The starting design was a 91-residue minibinder that laid its first and third helices against the MAGE domain of human non-structural maintenance of chromosomes element 3 homolog.

Target: LELKVSELVQFLLIKDQKKIPIKRADILKHVIGDYKDIFPDLFKRAAERLQYVFGYKLVELEPKSNTYILINTLEPVEEDAEMRGDQGTPTTGLLMIVLGLIFMKGNTIKETEAWDFLRRLGVYPTKKHLIFGDPKKLITEDFVRQRYLEYRRIPHTDPVDYEFQWGPRTNLETSKMKVLKFVAKVHNQDPKDWPAQYCEA

Starting binder: LGREVSYFLLFNQAHIKKAERIRQNEEGLSDNVVLRKLRRGLRFYRRRGRRFVRRAPPSERASLRDIIRLGEEDVENIILTLEEREARRAQ

Predicted complex (target, then binder):
């Protein structure tokens, strides 16, 4: 039914707005209910409507994961940036800083090194931040749960140490070149001023 | 994808996000206030959609009209659900 397709589209939009990865099991439980036998058709129609009406592509986060996100296929224009509702969020800025830091450090960074850099910017793991709130929670929990970052224990370390890498959502939503351009813009420089990263990107 | 269709899809992204924030009603407003906000937003959406169609090349207009109708349905379904809830309370 068209009403069920509309319900599914709305569910997906809400989850994506909050950056919560969308599990097939959650779709079946909360939206589909008794309509399981027509779920493949409903899912296909919802994906088509997301693309046609909103320009979002519904993609699987990792192969055979049964977990999905929405990718924006449209390039924002300056005048429409405010209408998207996600421009200028403080947590997006912090995320881009961390993604850039990981890239600049060779695509992985120890947690201790990340905090050493962030402290120079006034961002501490042990203090609330006026703009970012709880930076430790954001970086080690929220961004990890959203799959922007991977946060993994480094094997055979004592005391236990962790490292960050880009997560699968980052690889789908952005690119090394886009992150490098962000870093260059923040420093008022050219991306080519980082030759190794520029070549990799 | 045509230029005017692409611009309207970006507008749709912003419009539906605003409608969803109103529906979530984190401020705790009454259903009547929420309905008025959604109805006002829908009227704005229709006016803006008509402007996009007038400005678009003829080759894009049929697609824009179809997309506008689908975007209207998304918000109309939210309004209908709230109207039904409000009607039950009045009984």
């Amino acid at each position: 039914l068209e009403l069920k397709v509309s319900e599914l589209v709305q569910f997906l939009l809400i989850k994506d707005q909050k950056k919560i990865p969308i599990k097939r099991a959650d779709i079946l439980k909360h939206v589909i209910g008794d309509y399981k036998d027509i779920f493949p058709d409903l899912f296909k129609r919802a994906a088509e409507r997301l693309q046609y009406v909103f320009g979002y592509k519904l993609v699987e986060l990792e192969p055979k994961s049964n977990t999905y996100i929405l990718i924006n296929t449209l390039e924002p224009v300056e005048e429409d940036a405010e209408m998207r509702g996600d421009q200028g969020t403080p947590t997006t800025g912090l995320l881009m800083i961390v993604l850039g830091l990981i890239f600049m450090k060779g695509n992985t960074i120890k947690e201790t090194e990340a905090w050493d850099f962030l402290r120079r910017l006034g961002v501490y793991p042990t203090k609330k931040h006026l703009i970012f709130g709880d930076p430790k929670k954001l970086i080690t929990e929220d961004f990890v749960r959203q799959r922007y970052l991977e946060y993994r224990r480094i094997p055979h370390t004592d005391p236990v140490d962790y490292e960050f890498q880009w997560g699968p959502r980052t690889n789908l939503e952005t690119s090394k070149m886009k992150v490098l351009k962000f870093v260059a813009k923040v420093h008022n420089q050219d991306p080519k001023d980082w030759p190794a990263q520029y070549c990799e990107a | 994808l045509g230029r005017e269709v692409s611009y309207f899809l970006l507008f749709n992204q912003a419009h539906i996000k605003k409608a969803e924030r109103i529906r979530q009603n984190e401020e705790g407003l009454s259903d009547n206030v929420v309905l008025r906000k959604l109805r006002r937003g829908l009227r704005f959406y229709r006016r803006r959609g008509r402007r996009f169609v007038r400005r678009a090349p003829p080759s894009e207009r049929a697609s824009l009209r179809d997309i506008i109708r689908l975007g209207e349905e998304d918000v109309e379904n939210i309004i209908l659900t709230l109207e039904e809830r409000e009607a039950r309370r009045a009984q």

Helix 1 ran from the target's L74 loop across F54 to L13 and I14, with binder N12 and Q13 hydrogen-bonded to the target backbone. Helix 3 covered target R49, Y52 and V53 and continued toward S6 and Q10. All structures here were computer models, and every effect on binding was predicted from them, not measured.

## Design 1: Y7R+L9I+I16F

On helix 1, Y7 had rested on target V77, L9 on target V53 and L74, and I16 on target L13 and F54. Changing all three gave a design that ranked slightly higher and became the baseline. R7 formed a salt bridge with target E79, while I9 added target F54 to its contacts and F16 added target Q10. Charge pairing or fuller packing could each have contributed.

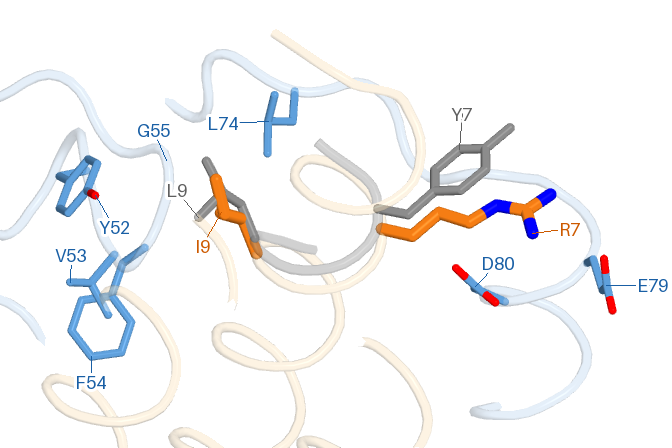
L9I and Y7R near target V53, F54, L74 and E79, with old side chains gray, new ones orange and target residues blue. The close-ups each come from a single predicted structure, whose polar contacts are dashed; a bond that most other predictions lack is treated as absent in the text.

## Design 2: L10V+I67W

Binder L10 had lain against target L74 and P76, and I67 against target Y52 and V53. With the first shortened and the second enlarged, the design was far inferior by the score and was dropped. It could not be placed reliably on the target. Lost loop packing and crowding by tryptophan were both possible causes.

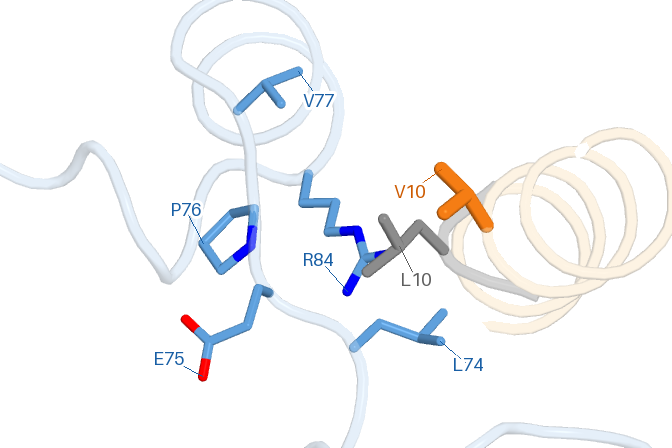
L10V beside target L74, P76 and V77.

## Design 3: R7Y+I9M+R48L

These changes replaced R7, the partner of target E79; I9, which touched target V53, F54 and L74; and R48 of helix 2, which grazed target M83. Predicted binding was essentially unchanged, and the baseline stood. Y7 returned to target V77, M9 exchanged target V53 for Y52, and L48 made no lasting contact. Different packing may have offset the missing salt bridge.

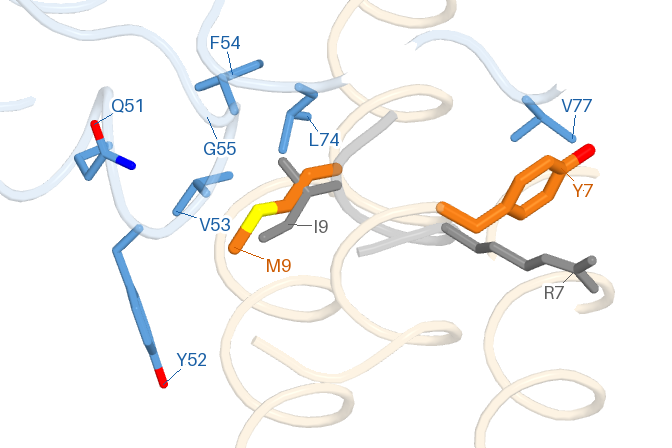
I9M and R7Y with target Y52, F54, L74 and V77.

## Design 4: Q13Y+D66M

Binder Q13 had hydrogen-bonded to target N72 and the F54 backbone while leaning on Y56. On helix 3, D66 had hydrogen-bonded to target Y52. Their joint replacement greatly reduced predicted binding and was not kept. No dependable model of the complex emerged, but the larger, less polar side chains probably could not reproduce those bonds. Either change may have been responsible.

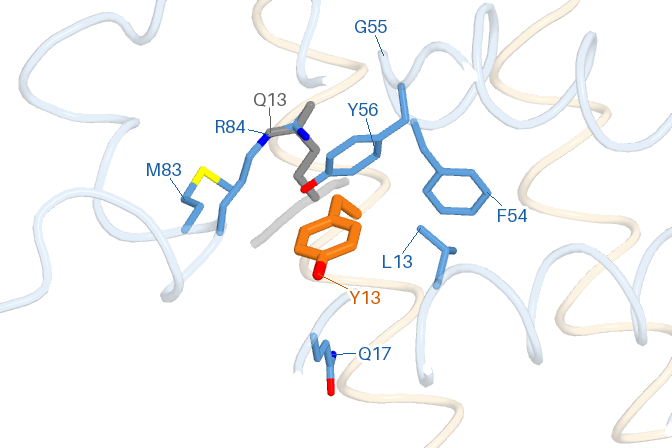
Q13Y among target F54, G55 and Y56.

## Design 5: S63R+N77V

On helix 3, S63 had only brushed target Y52, and N77 had hydrogen-bonded to target S6. The new pair was slightly superior by the score, and both changes entered the baseline. R63 lay against target Y52, and V77 met target L3. Arginine's reach to the aromatic ring, or the new nonpolar contact, may have outweighed the lost hydrogen bond.

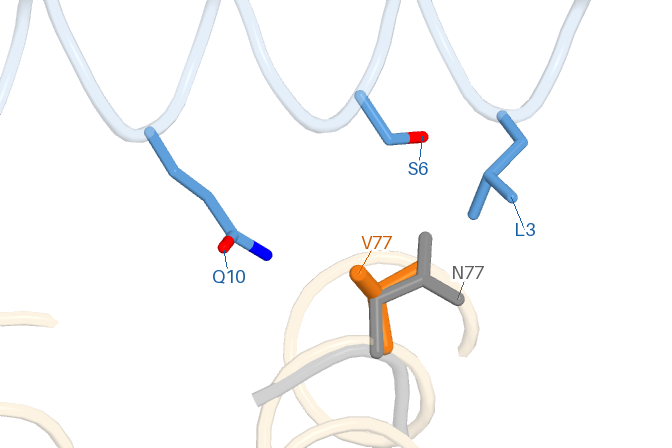
N77V facing target L3, S6 and Q10.

## Design 6: S6R+E20L

Binder S6 had scarcely reached target L74, while E20, farther along helix 1, had rested on target I14. Predicted binding improved slightly, and both changes were carried forward. R6 contacted target L74 and hydrogen-bonded to the E75 backbone, and L20 spread over target Q10, L13 and I14. Leucine plausibly suited this largely nonpolar patch better than a carboxylate, although its effect was not separated from that of R6.

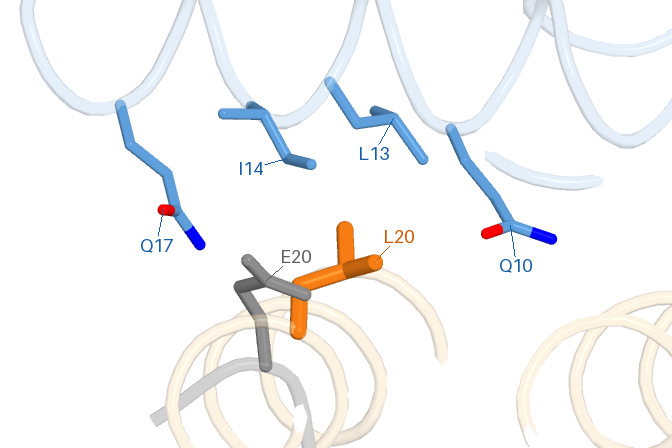
E20L against target Q10, L13 and I14.

## Design 7: R51E+D74L

Binder D74 had made a hydrogen bond with target S6 and a salt bridge with target R49, whereas R51, on helix 2, had no persistent contact. The design ranked level with the baseline and was set aside. The new leucine touched target S6, Q10 and F54, but binder R7 lost a salt bridge it had by then formed with target D80. Added packing and lost polar contacts may have roughly cancelled.

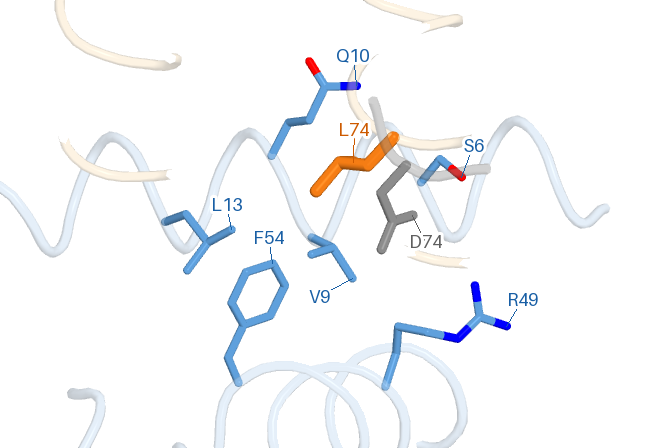
D74L with target S6, Q10, R49 and F54.

## Design 8: E26L+G71Y

E26, in a binder loop, had been in marginal contact with target K18, as had G71 of helix 3 with target V53. The score scarcely distinguished this design from the baseline, which was retained. L26 had no regular partner, while Y71 settled on target V53 and F54. There appeared to be room for a ring, though its benefit may have been offset elsewhere, as binder R7 again parted from target D80.

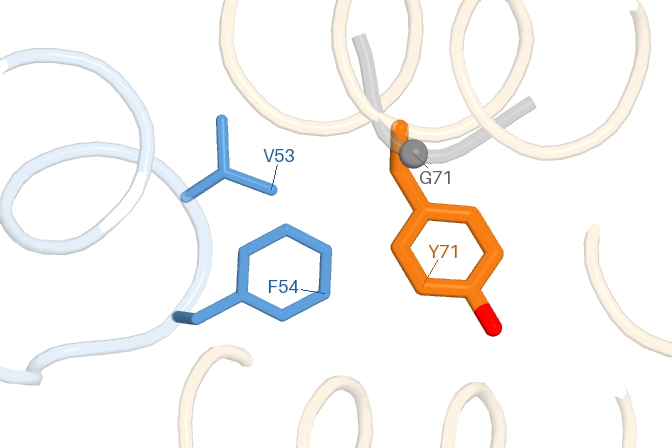
G71Y next to target V53 and F54.

## Design 9: N12M+Q13T+V77S

Binder N12 had hydrogen-bonded to the backbone of target V53, Q13 had bridged target F54 and N72, and V77 had touched target L3 and S6. This design ranked lower and was discarded. M12 packed against target V53 and F54 without the backbone bond. T13 kept the bond to target F54 but not to N72, and S77 bonded to target S6 but left L3. Binder I67 also lost its hold on target Y52 and V53. The shorter reach at position 13 was one plausible cause among several.

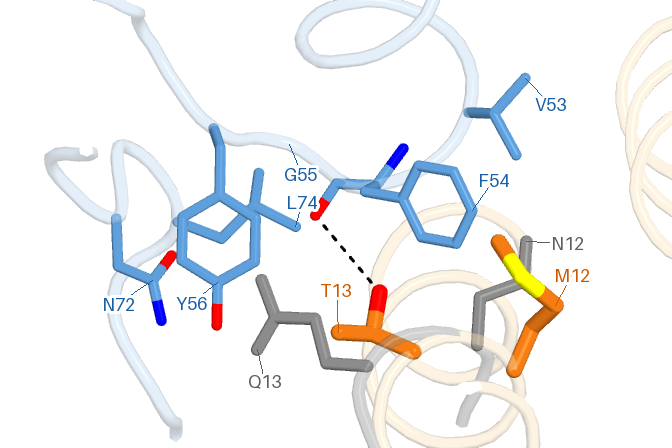
Q13T and N12M near target V53, F54, Y56 and N72.

## Design 10: D66E+V77F

Two helix 3 residues were enlarged: D66, bonded to target Y52, and V77, resting on target L3 and S6. Predicted binding stayed about the same, so neither change was adopted. E66 preserved the hydrogen bond. F77 extended to target E7 and Q10, but binder I78 lost its own contact with Q10, suggesting that the ring merely took over a neighbor's surface.

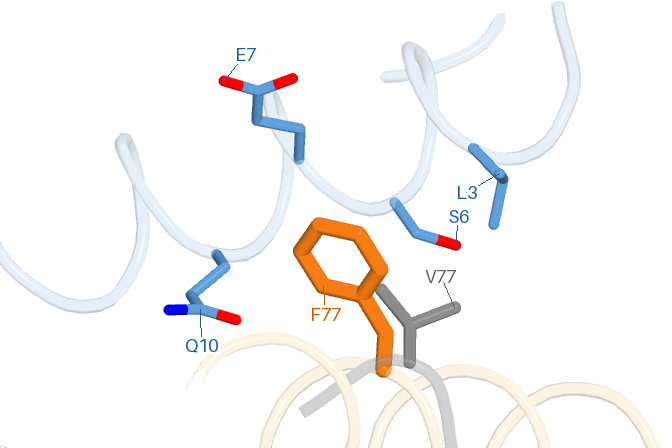
V77F alongside target L3, S6, E7 and Q10.

## Design 11: E73L+D74T

Binder E73 had sat near the like charge of target E2, and D74 had engaged target S6 and R49. Removing both acids left the ranking much as it was, and the baseline remained. L73 leaned on target E2, while T74 only skimmed target S6, Q10 and F54. Any relief from repulsion was perhaps spent on the loss of the aspartate's bonds.

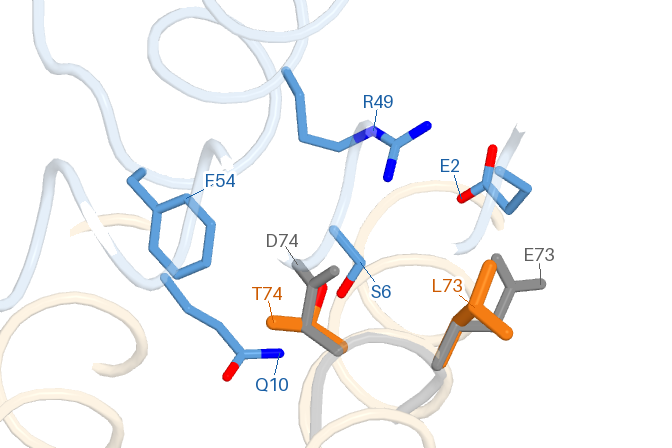
D74T and E73L with target E2, S6, R49 and F54.

## Design 12: D74L+L82V

Leucine again replaced D74, the partner of target S6 and R49, this time with a change at binder L82, which had no sustained contact. The result ranked slightly higher and became the baseline. Binder L74 fitted against target S6, V9 and F54, and V82 stayed off the interface. Nonpolar packing seemed able to replace the polar bonds. Since D74L had brought no net gain in design 7, however, the accompanying changes or the leucine's exact seating may have mattered.

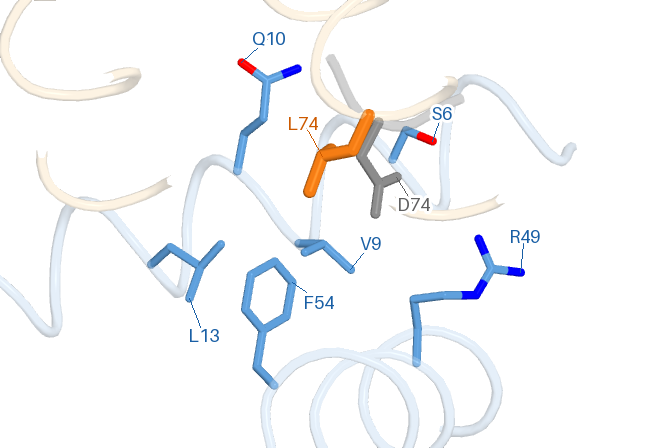
D74L among target S6, V9, R49 and F54.

## Design 13: N12M+V77N

Binder N12 had bonded to the target V53 backbone and touched F54, and binder V77 had covered target L3 and S6. By the score the design was equivalent to the baseline, which stayed in place. M12 retained contact with target F54, while N77 touched both of valine's partners and hydrogen-bonded to target S6. N12M was thus tolerated here, which pointed tentatively to Q13T or V77S as the liability in design 9.

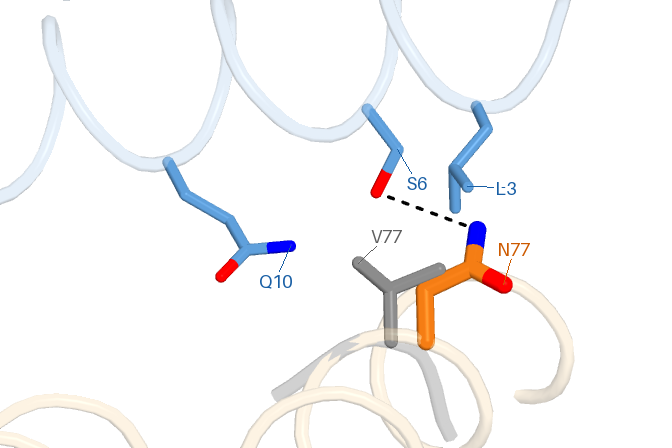
V77N opposite target L3, S6 and Q10.

## Design 14: Q24E+I68V

Q24 of helix 1 had touched target I14, and I68 of helix 3 had lacked a stable target contact. Predicted binding was effectively unchanged, and the changes were not retained. E24 still met target I14, and V68 remained uninvolved. Both positions kept their roles, which probably explained the result despite some shifted contacts elsewhere.

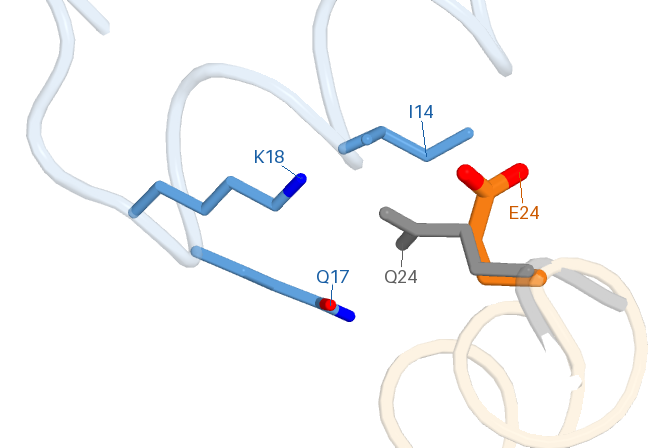
Q24E near target I14, Q17 and K18.

## Design 15: F16V+K17Y

Binder F16 had lain on target F54, and K17 had rested against target Q17, also hydrogen-bonding to it through the binder backbone. The design proved slightly inferior by the score and was not adopted. V16 touched target L13 and F54, and Y17 met target Q17 without the hydrogen bond. Binder I9 and I67 both lost contact with target V53, hinting at a looser fit around the center of the site.

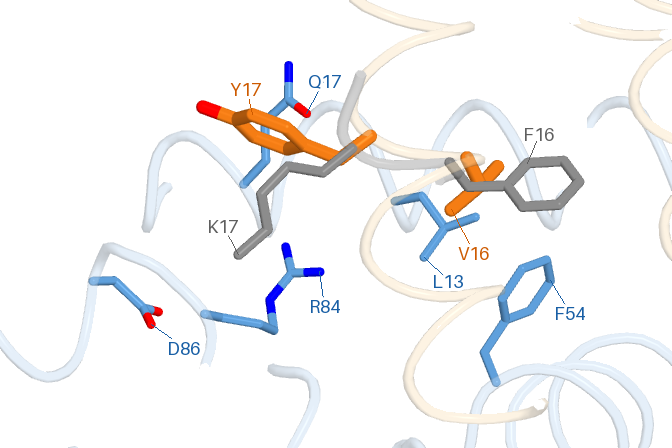
K17Y and F16V with target L13, Q17 and F54.

## The resulting interface

Design 12 was the best overall. It carried S6R+Y7R+L9I+I16F+E20L+S63R+D74L+N77V+L82V and, though each step had been slight, ranked far higher than the start.

Final binder: LGREVRRFILFNQAHFKKALRIRQNEEGLSDNVVLRKLRRGLRFYRRRGRRFVRRAPPSERARLRDIIRLGEELVEVIILTVEEREARRAQ

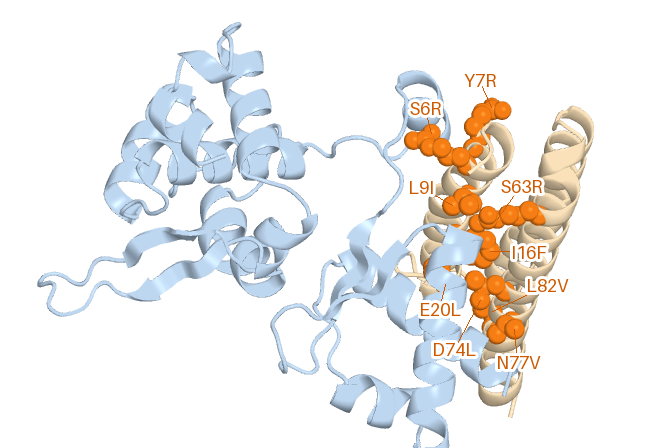
The final complex, with the target pale blue, the binder pale orange and side chains that differ from the start as orange spheres.

The predictions favored nonpolar cover for the target's Y52, V53 and F54, supplied by binder I9, F16, I67, L70 and L74. Binder L10 extended this cover to the target's L74 loop, and L20 to target L13 and I14. Polar groups were retained where they had specific partners: Q13 for target N72 and the F54 backbone, and aspartate or glutamate at position 66 for target Y52. At the rim, the higher-ranking designs placed arginines at positions 6 and 7, near the target's acidic E79 and D80, and at position 63, against target Y52. Binder positions 12, 24, 71 and 77 tolerated alternatives.

The predictions argued most strongly against shortening L10 while enlarging I67, and against replacing Q13 and D66 together with bulkier, less polar residues. They also disfavored N12M+Q13T+V77S and, mildly, F16V+K17Y. Because changes always came in groups, these preferences applied more firmly to combinations than to single residues.